The target is a putative acetyltransferase from Chloroflexota.

Target sequence: MYIELMREVTDEIIAAFEKLMPQLNHHLSAPTHDELQKMAASQATHVFFARLPDEHGQIVGSATLGTYRTPTGLHAWIEDVVVDRSARRKGVGRALTEACLEQARALGLSEVNLTSRSARCAANLLYQAMGFIRRETNLYRYSLQD

Starting minibinder sequence: SDEDDGELIAELVELFEEINEAGEDDPEMDRELMAYMSRIAPRGLRAAVADAVSDDPELRKMFYSAAAKYRRQ

A model of the two together, with the target as the first chain:
Amino acid sequence: MYIELMREVTDEIIAAFEKLMPQLNHHLSAPTHDELQKMAASQATHVFFARLPDEHGQIVGSATLGTYRTPTGLHAWIEDVVVDRSARRKGVGRALTEACLEQARALGLSEVNLTSRSARCAANLLYQAMGFIRRETNLYRYSLQD
Amino acid sequence: SDEDDGELIAELVELFEEINEAGEDDPEMDRELMAYMSRIAPRGLRAAVADAVSDDPELRKMFYSAAAKYRRQ
């Protein structure tokens, strides 16, 4: 298994997101080439890919580490962890999450956050097994669409 | 013994979720399920799996059904 950071946008990466995004959420489509270039150029966005069986293999998963700075310092979240159905239960999700944690350490962060729906039993068990601590807090959403 | 028991349990529960979503019998998924049961049983992890799925009636049913099927092999 080979984990890599997205440094440039390729047709392969676009095709990989076309396959992966619907598996994250049924109504999602791949980002445009322009949107991916913005992510690759951003110092606040770190997109990781997993390949099987090695660096010449197909992209089978993705995870993103997002960072932002506020008056309380630098903050980080793991977003959009997705593994292709054919590549599940091979340690891919864990390896992508570990890559995000390693990147956060390299940036000098002391902690990284994520959210996971309570119905995602397997994912929540994995995160706890990895050492994530479940927090008791509210997540609120305000819709800006009319 | 070097394998993370927590990760093994999470993988088994993921397989239960996929079987539940499929809604149909799949011989390959059933074979994979029995393979996981063969890894769980010698490690004494049945109680830990039961705890992990205790709040989900469908996953709990699937676990006990898989355990019964494994014993019959």

All structures and outcomes here are computed predictions, with no measured affinities behind them.

## Variant 1: A10Y+L59V

What does A10Y+L59V do to the starting binder, our first template?

Result: It scores far below the template. Binder A10, on helix 1, originally nestles against target L125 and L126, while L59, on helix 4, meets target C121. The variant cannot be placed reliably. Tyrosine may be too bulky, valine too short, or both.

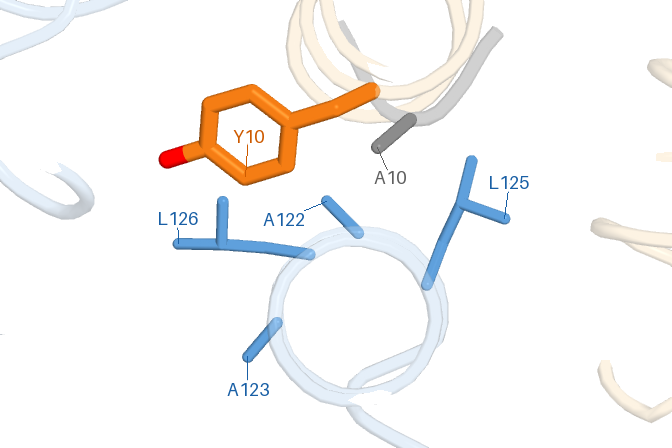
A10Y near target A122, L125 and L126, with the old side chain gray, the new one orange and target residues blue. Only one of the repeated predictions is pictured each time, with dashes for its possible hydrogen bonds; the text counts only contacts that most of the models share.

## Variant 2: V13K+E14I

How does helix 1 respond to V13K+E14I?

Result: Predicted affinity decreases sharply. In the template, V13 sits against target C121, A122 and L125, and E14 forms a salt bridge with target R89. Putting charge on a nonpolar patch and removing an ion pair could each explain why no dependable complex emerges.

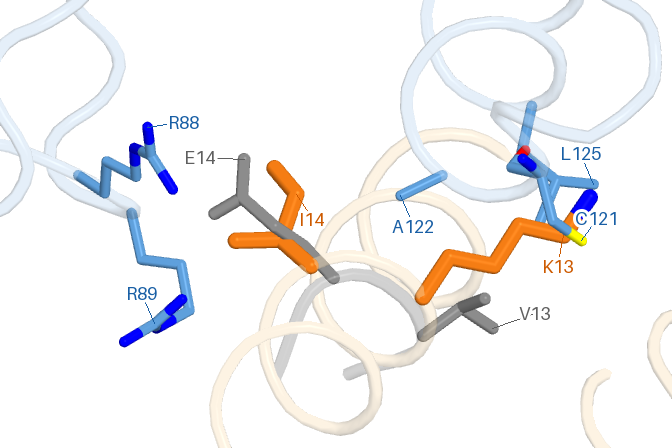
V13K+E14I overlaid on the template pose, near target R88, R89, C121, A122 and L125.

## Variant 3: V13D+E17D

What about two aspartates, V13D+E17D?

Result: This is expected to be a much weaker binder, with an uncertain binding mode. Binder E17, on helix 1, normally hydrogen-bonds to the backbone of target C121 and A122. The shorter aspartate may not reach, while V13D brings charge to a hydrophobic contact.

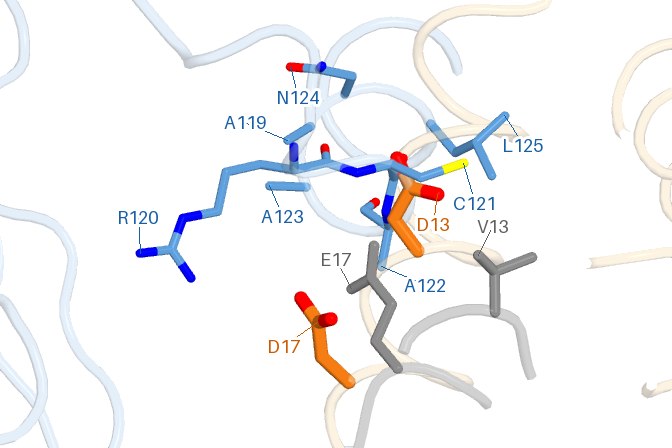
V13D+E17D overlaid on the template pose, near target C121, A122 and L125.

## Variant 4: E17K+Y36F

How does E17K+Y36F fare?

Result: It is far inferior by the score and has no clear docking position. Lysine cannot accept the backbone hydrogen bonds available to E17. Binder Y36, on helix 2, lies against target R89 and loses its hydroxyl here, so either mutation could contribute.

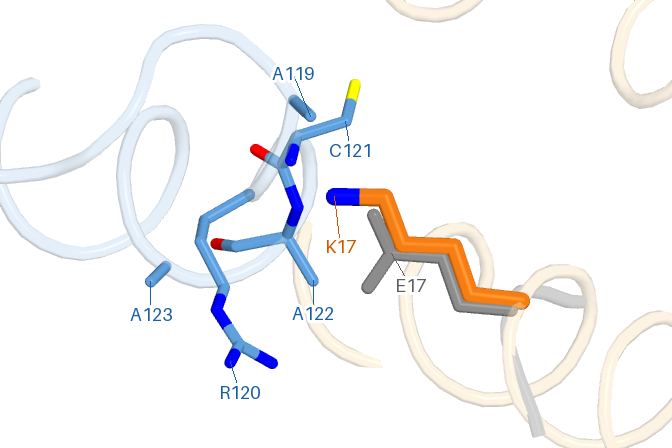
E17K overlaid on the template pose, near target R120, C121 and A122.

## Variant 5: E11D+Y36Q

What follows from E11D+Y36Q?

Result: The pair is predicted to be very harmful. Binder E11, on helix 1, and Y36 both rest against target R89 in the template. Shortening one and removing the other's ring may leave that arginine unsupported, though the new contacts are unresolved.

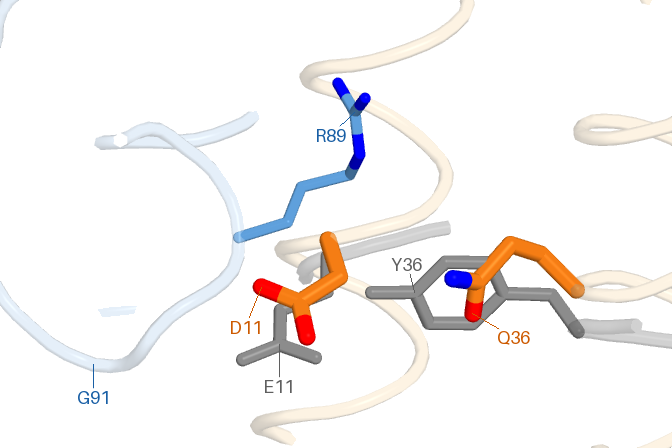
E11D+Y36Q near target R89 and G91.

## Variant 6: E11K+A52S

Where does E11K+A52S land?

Result: It scores far below the template, without a trustworthy placement. Lysine could repel target R89, while serine adds polarity where binder A52, on helix 3, touches target L125. Their effects cannot be separated.

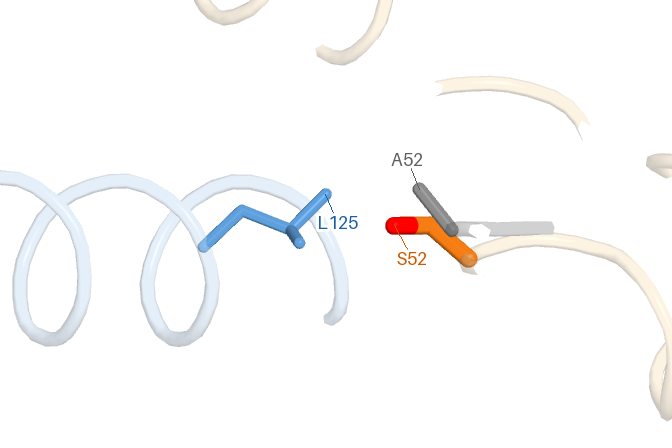
A52S overlaid on the template pose, near target L125.

## Variant 7: L59V

What does L59V do alone?

Result: Predicted affinity drops steeply, and the complex becomes uncertain. Valine may fall short of target C121 or suit the helix less well than leucine. This mutation could account for variant 1, leaving the effect of A10Y unknown.

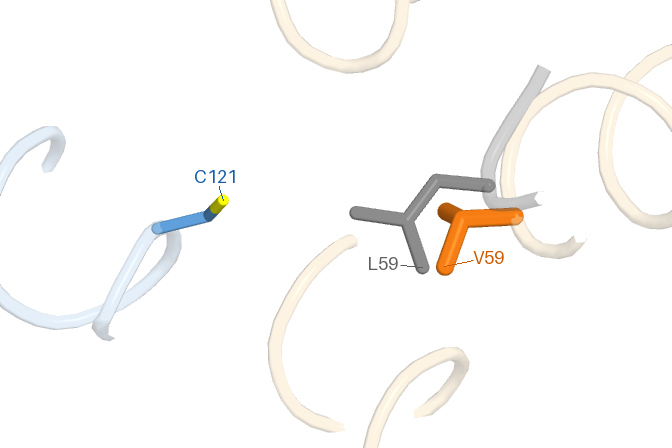
L59V near target C121.

## Variant 8: E11D+V13R

How does E11D+V13R compare?

Result: It is expected to bind much more weakly. No reliable arrangement emerges, but a long, charged arginine seems ill suited to V13's nonpolar site, and aspartate may lose E11's contact with target R89.

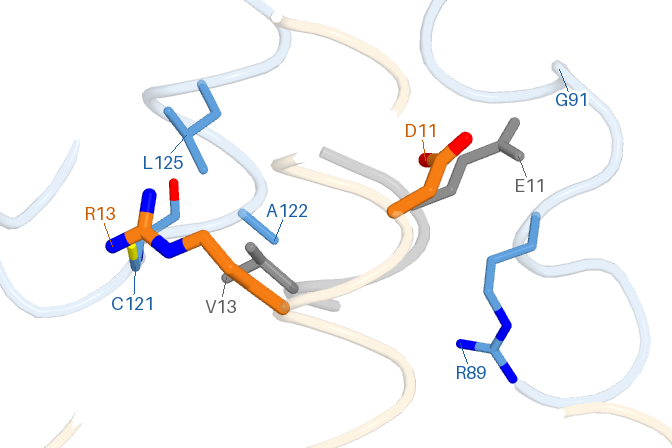
E11D+V13R overlaid on the template pose, near target R89, C121, A122 and L125.

## Variant 9: V13L

What happens with the conservative mutation V13L?

Result: It scores below the template. Leucine keeps valine's contacts with target C121 and A122 but loses L125. Binder A52 also leaves target L125, which now meets binder I9. The extra carbon appears to shift the packing, suggesting that size matters alongside hydrophobicity.

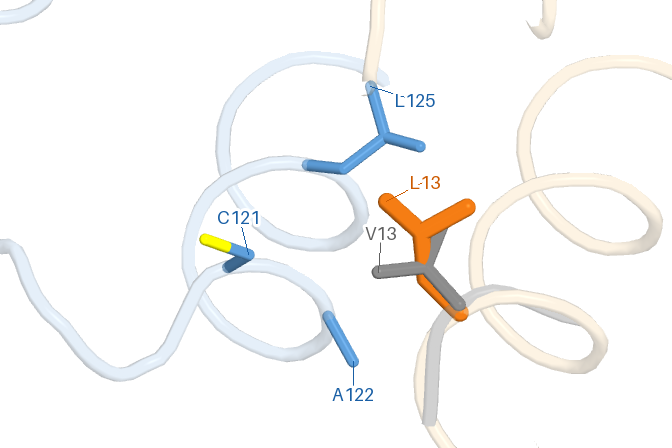
V13L near target C121, A122 and L125.

## Variant 10: V49A

What is the effect of V49A in helix 3?

Result: It is predicted to be very harmful, leaving the binder's placement unclear. V49 has no consistent target contact, so contacts do not explain this. It may support the binder's own fold.

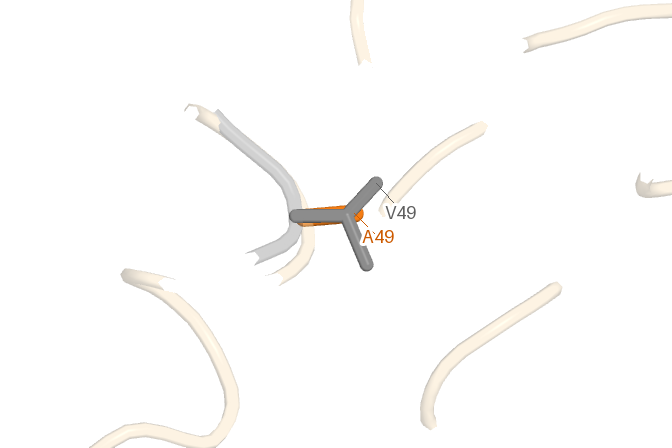
V49A overlaid on the template pose, with no target residue close enough to show.

## Variant 11: E11L

How does the single mutation E11L fare?

Result: Predicted affinity decreases greatly, and the docking is unresolved. Binder E11 lies against target R89 without a modelled salt bridge, yet leucine is a poor substitute. Glutamate's charge or unbranched reach may matter here.

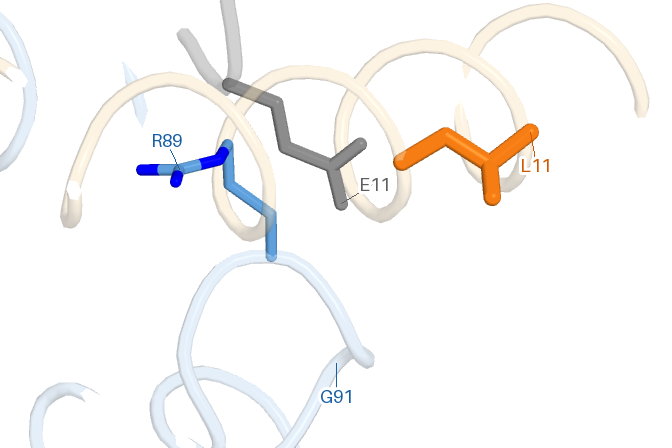
E11L overlaid on the template pose, near target R89 and G91.

## Variant 12: E7Q+E17D

What comes of E7Q+E17D?

Result: The variant is inferior by the score, and its geometry is uncertain. Glutamine removes the charge behind the salt bridge from binder E7, on helix 1, to target R94. Aspartate may again be too short for the target backbone. Neither effect is isolated.

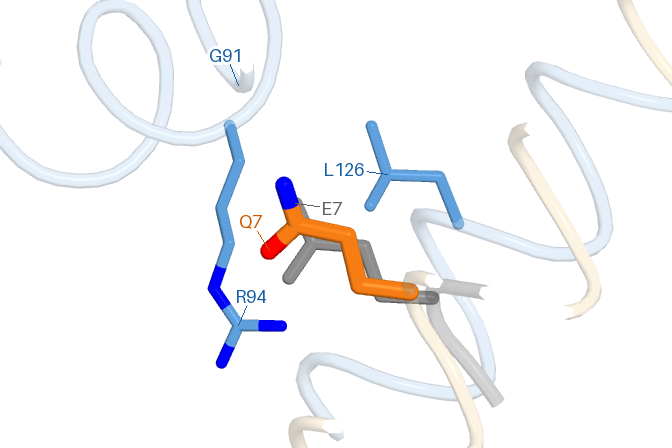
E7Q near target G91, R94 and L126.

## Variant 13: E11R+E17N

What about E11R+E17N?

Result: A much weaker binder is expected, with no well-defined complex. Arginine at binder position 11 could repel target R89, and asparagine lacks the length and charge that E17 offers the backbone of target C121 and A122.

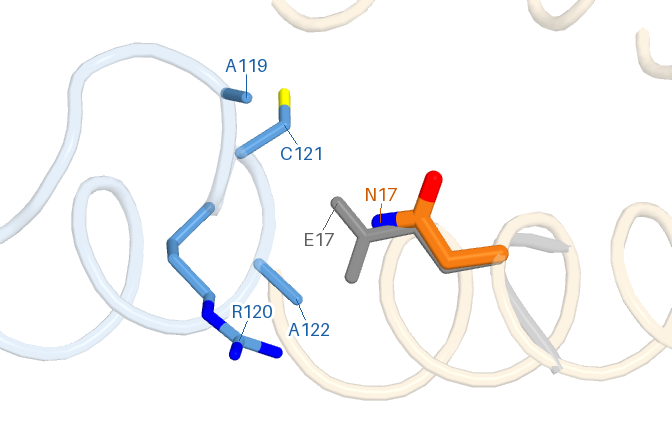
E17N overlaid on the template pose, near target R120, C121 and A122.

## Variant 14: E7L

How does E7L change the prediction?

Result: Predicted affinity increases greatly. The salt bridge to target R94 disappears, and leucine instead rests against target R94 and A129. Arginine has a hydrocarbon stem, and covering it may be worth more than an ion pair that competes with water. The E7L design becomes the template.

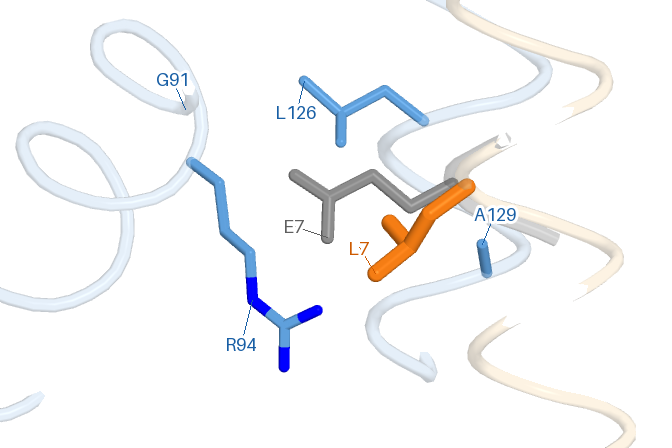
E7L near target R94, L126 and A129.

## Variant 15: E11Q+V13M

What does E11Q+V13M do on the new template?

Result: It scores far lower and cannot be positioned with confidence. Glutamine removes a negative charge beside target R89, while methionine may crowd the patch that V13 occupies.

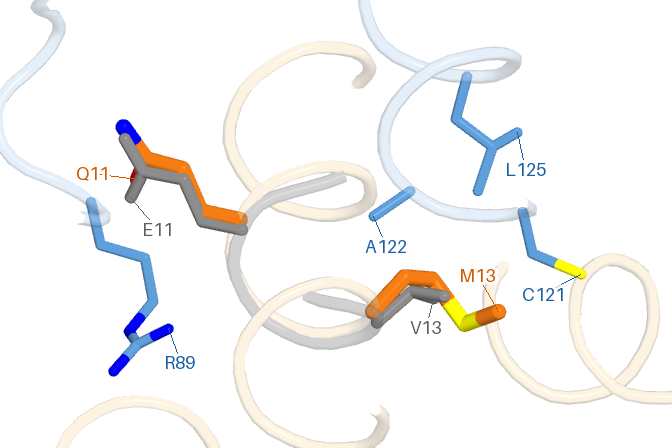
E11Q+V13M near target R89, C121, A122 and L125.

## Variant 16: V13M

And V13M by itself?

Result: It is also predicted to be very harmful. Methionine touches target A122 and L125 but gives up C121, which binder L59 loses too. As with leucine, a larger side chain seems to disturb neighbouring contacts. Variant 15 therefore says little about E11Q.

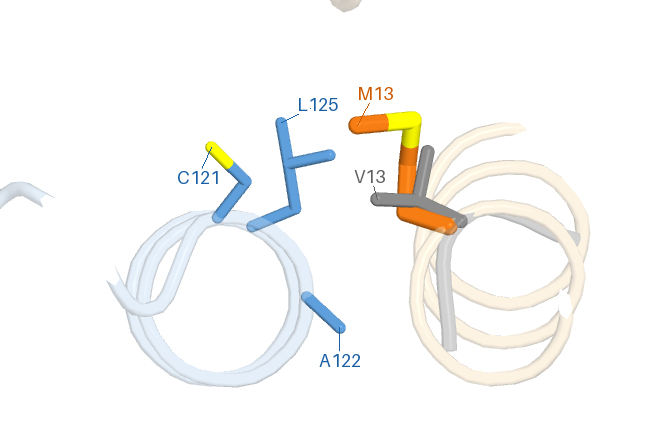
V13M near target C121, A122 and L125.

## Variant 17: E18D+D55G

Where does E18D+D55G land?

Result: It scores above the template. On helix 1, D18 keeps E18's salt bridges to target R88 and R89 and adds R85, while binder E32 gains packing against target R89. The shorter acid may fit this arginine cluster better. Binder position 55 has no lasting target contact before or after, but glycine could help its loop turn, so the credit stays with the pair. Both mutations join E7L in the template.

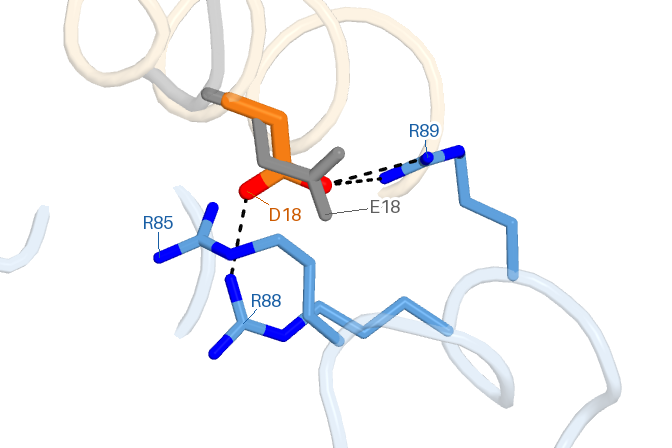
E18D near target R85, R88 and R89.

## Variant 18: G6T+D56N

What follows from adding G6T+D56N?

Result: Predicted affinity decreases. Binder G6, on helix 1, only grazes target A129. Threonine makes fuller contact, but binder A10 loses target L126, perhaps because the helix is nudged aside. Loop position 56 makes no regular target contact either way, though D56N could act indirectly.

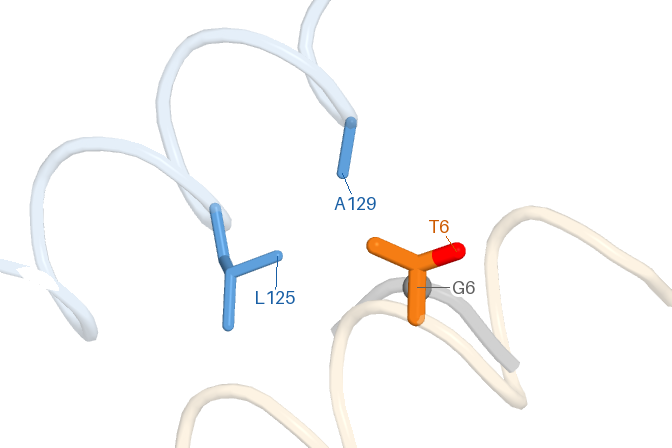
G6T near target L125 and A129.

## Variant 19: G6T+V13L

How does G6T+V13L compare?

Result: It is expected to be a weaker binder than the template. T6 meets target L125 and A129, but the pattern of variant 9 returns: binder positions 13 and 52 lose target L125, and binder I9 picks it up. Threonine's added contacts apparently do not compensate.

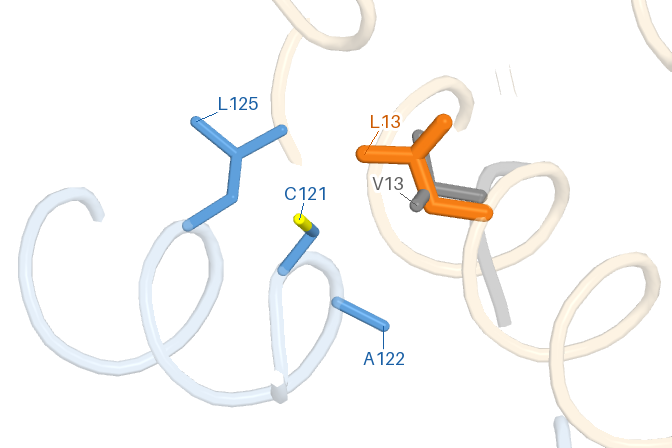
V13L near target C121, A122 and L125.

## What this target wants

The best design is variant 17, carrying E7L+E18D+D55G. It scores far above the start and has a confidently predicted interface.

Final sequence: SDEDDGLLIAELVELFEDINEAGEDDPEMDRELMAYMSRIAPRGLRAAVADAVSGDPELRKMFYSAAAKYRRQ

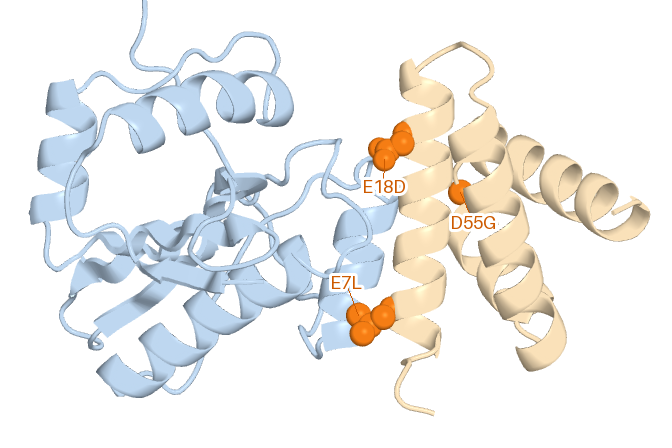
The final complex, with the target pale blue, the binder pale orange and side chains that differ from the start as orange spheres.

The predictions favor an interface carried mainly by helix 1, with a nonpolar region and an acidic one. The nonpolar region wants leucine at binder position 7 against target R94 and A129, and a compact valine at 13 against target C121, A122 and L125. Binder A10, A52 and L59 complete this packing.

The acidic region faces the target's arginine-rich loop. Binder E14 and E32 pair with target R89, binder E21 with target R85, and binder D18 with both of those and R88. Binder E11, L15 and Y36 surround target R89, while binder E17 reaches the backbone of target C121 and A122. Every variant that changes E17 scores lower, though always with a second mutation present.

The predictions argue against larger or charged residues at binder position 13, leucine at 11, and trimming V49 or L59. Threonine at 6 shows no benefit in either pairing, a reminder that a new contact may come at the expense of those around it.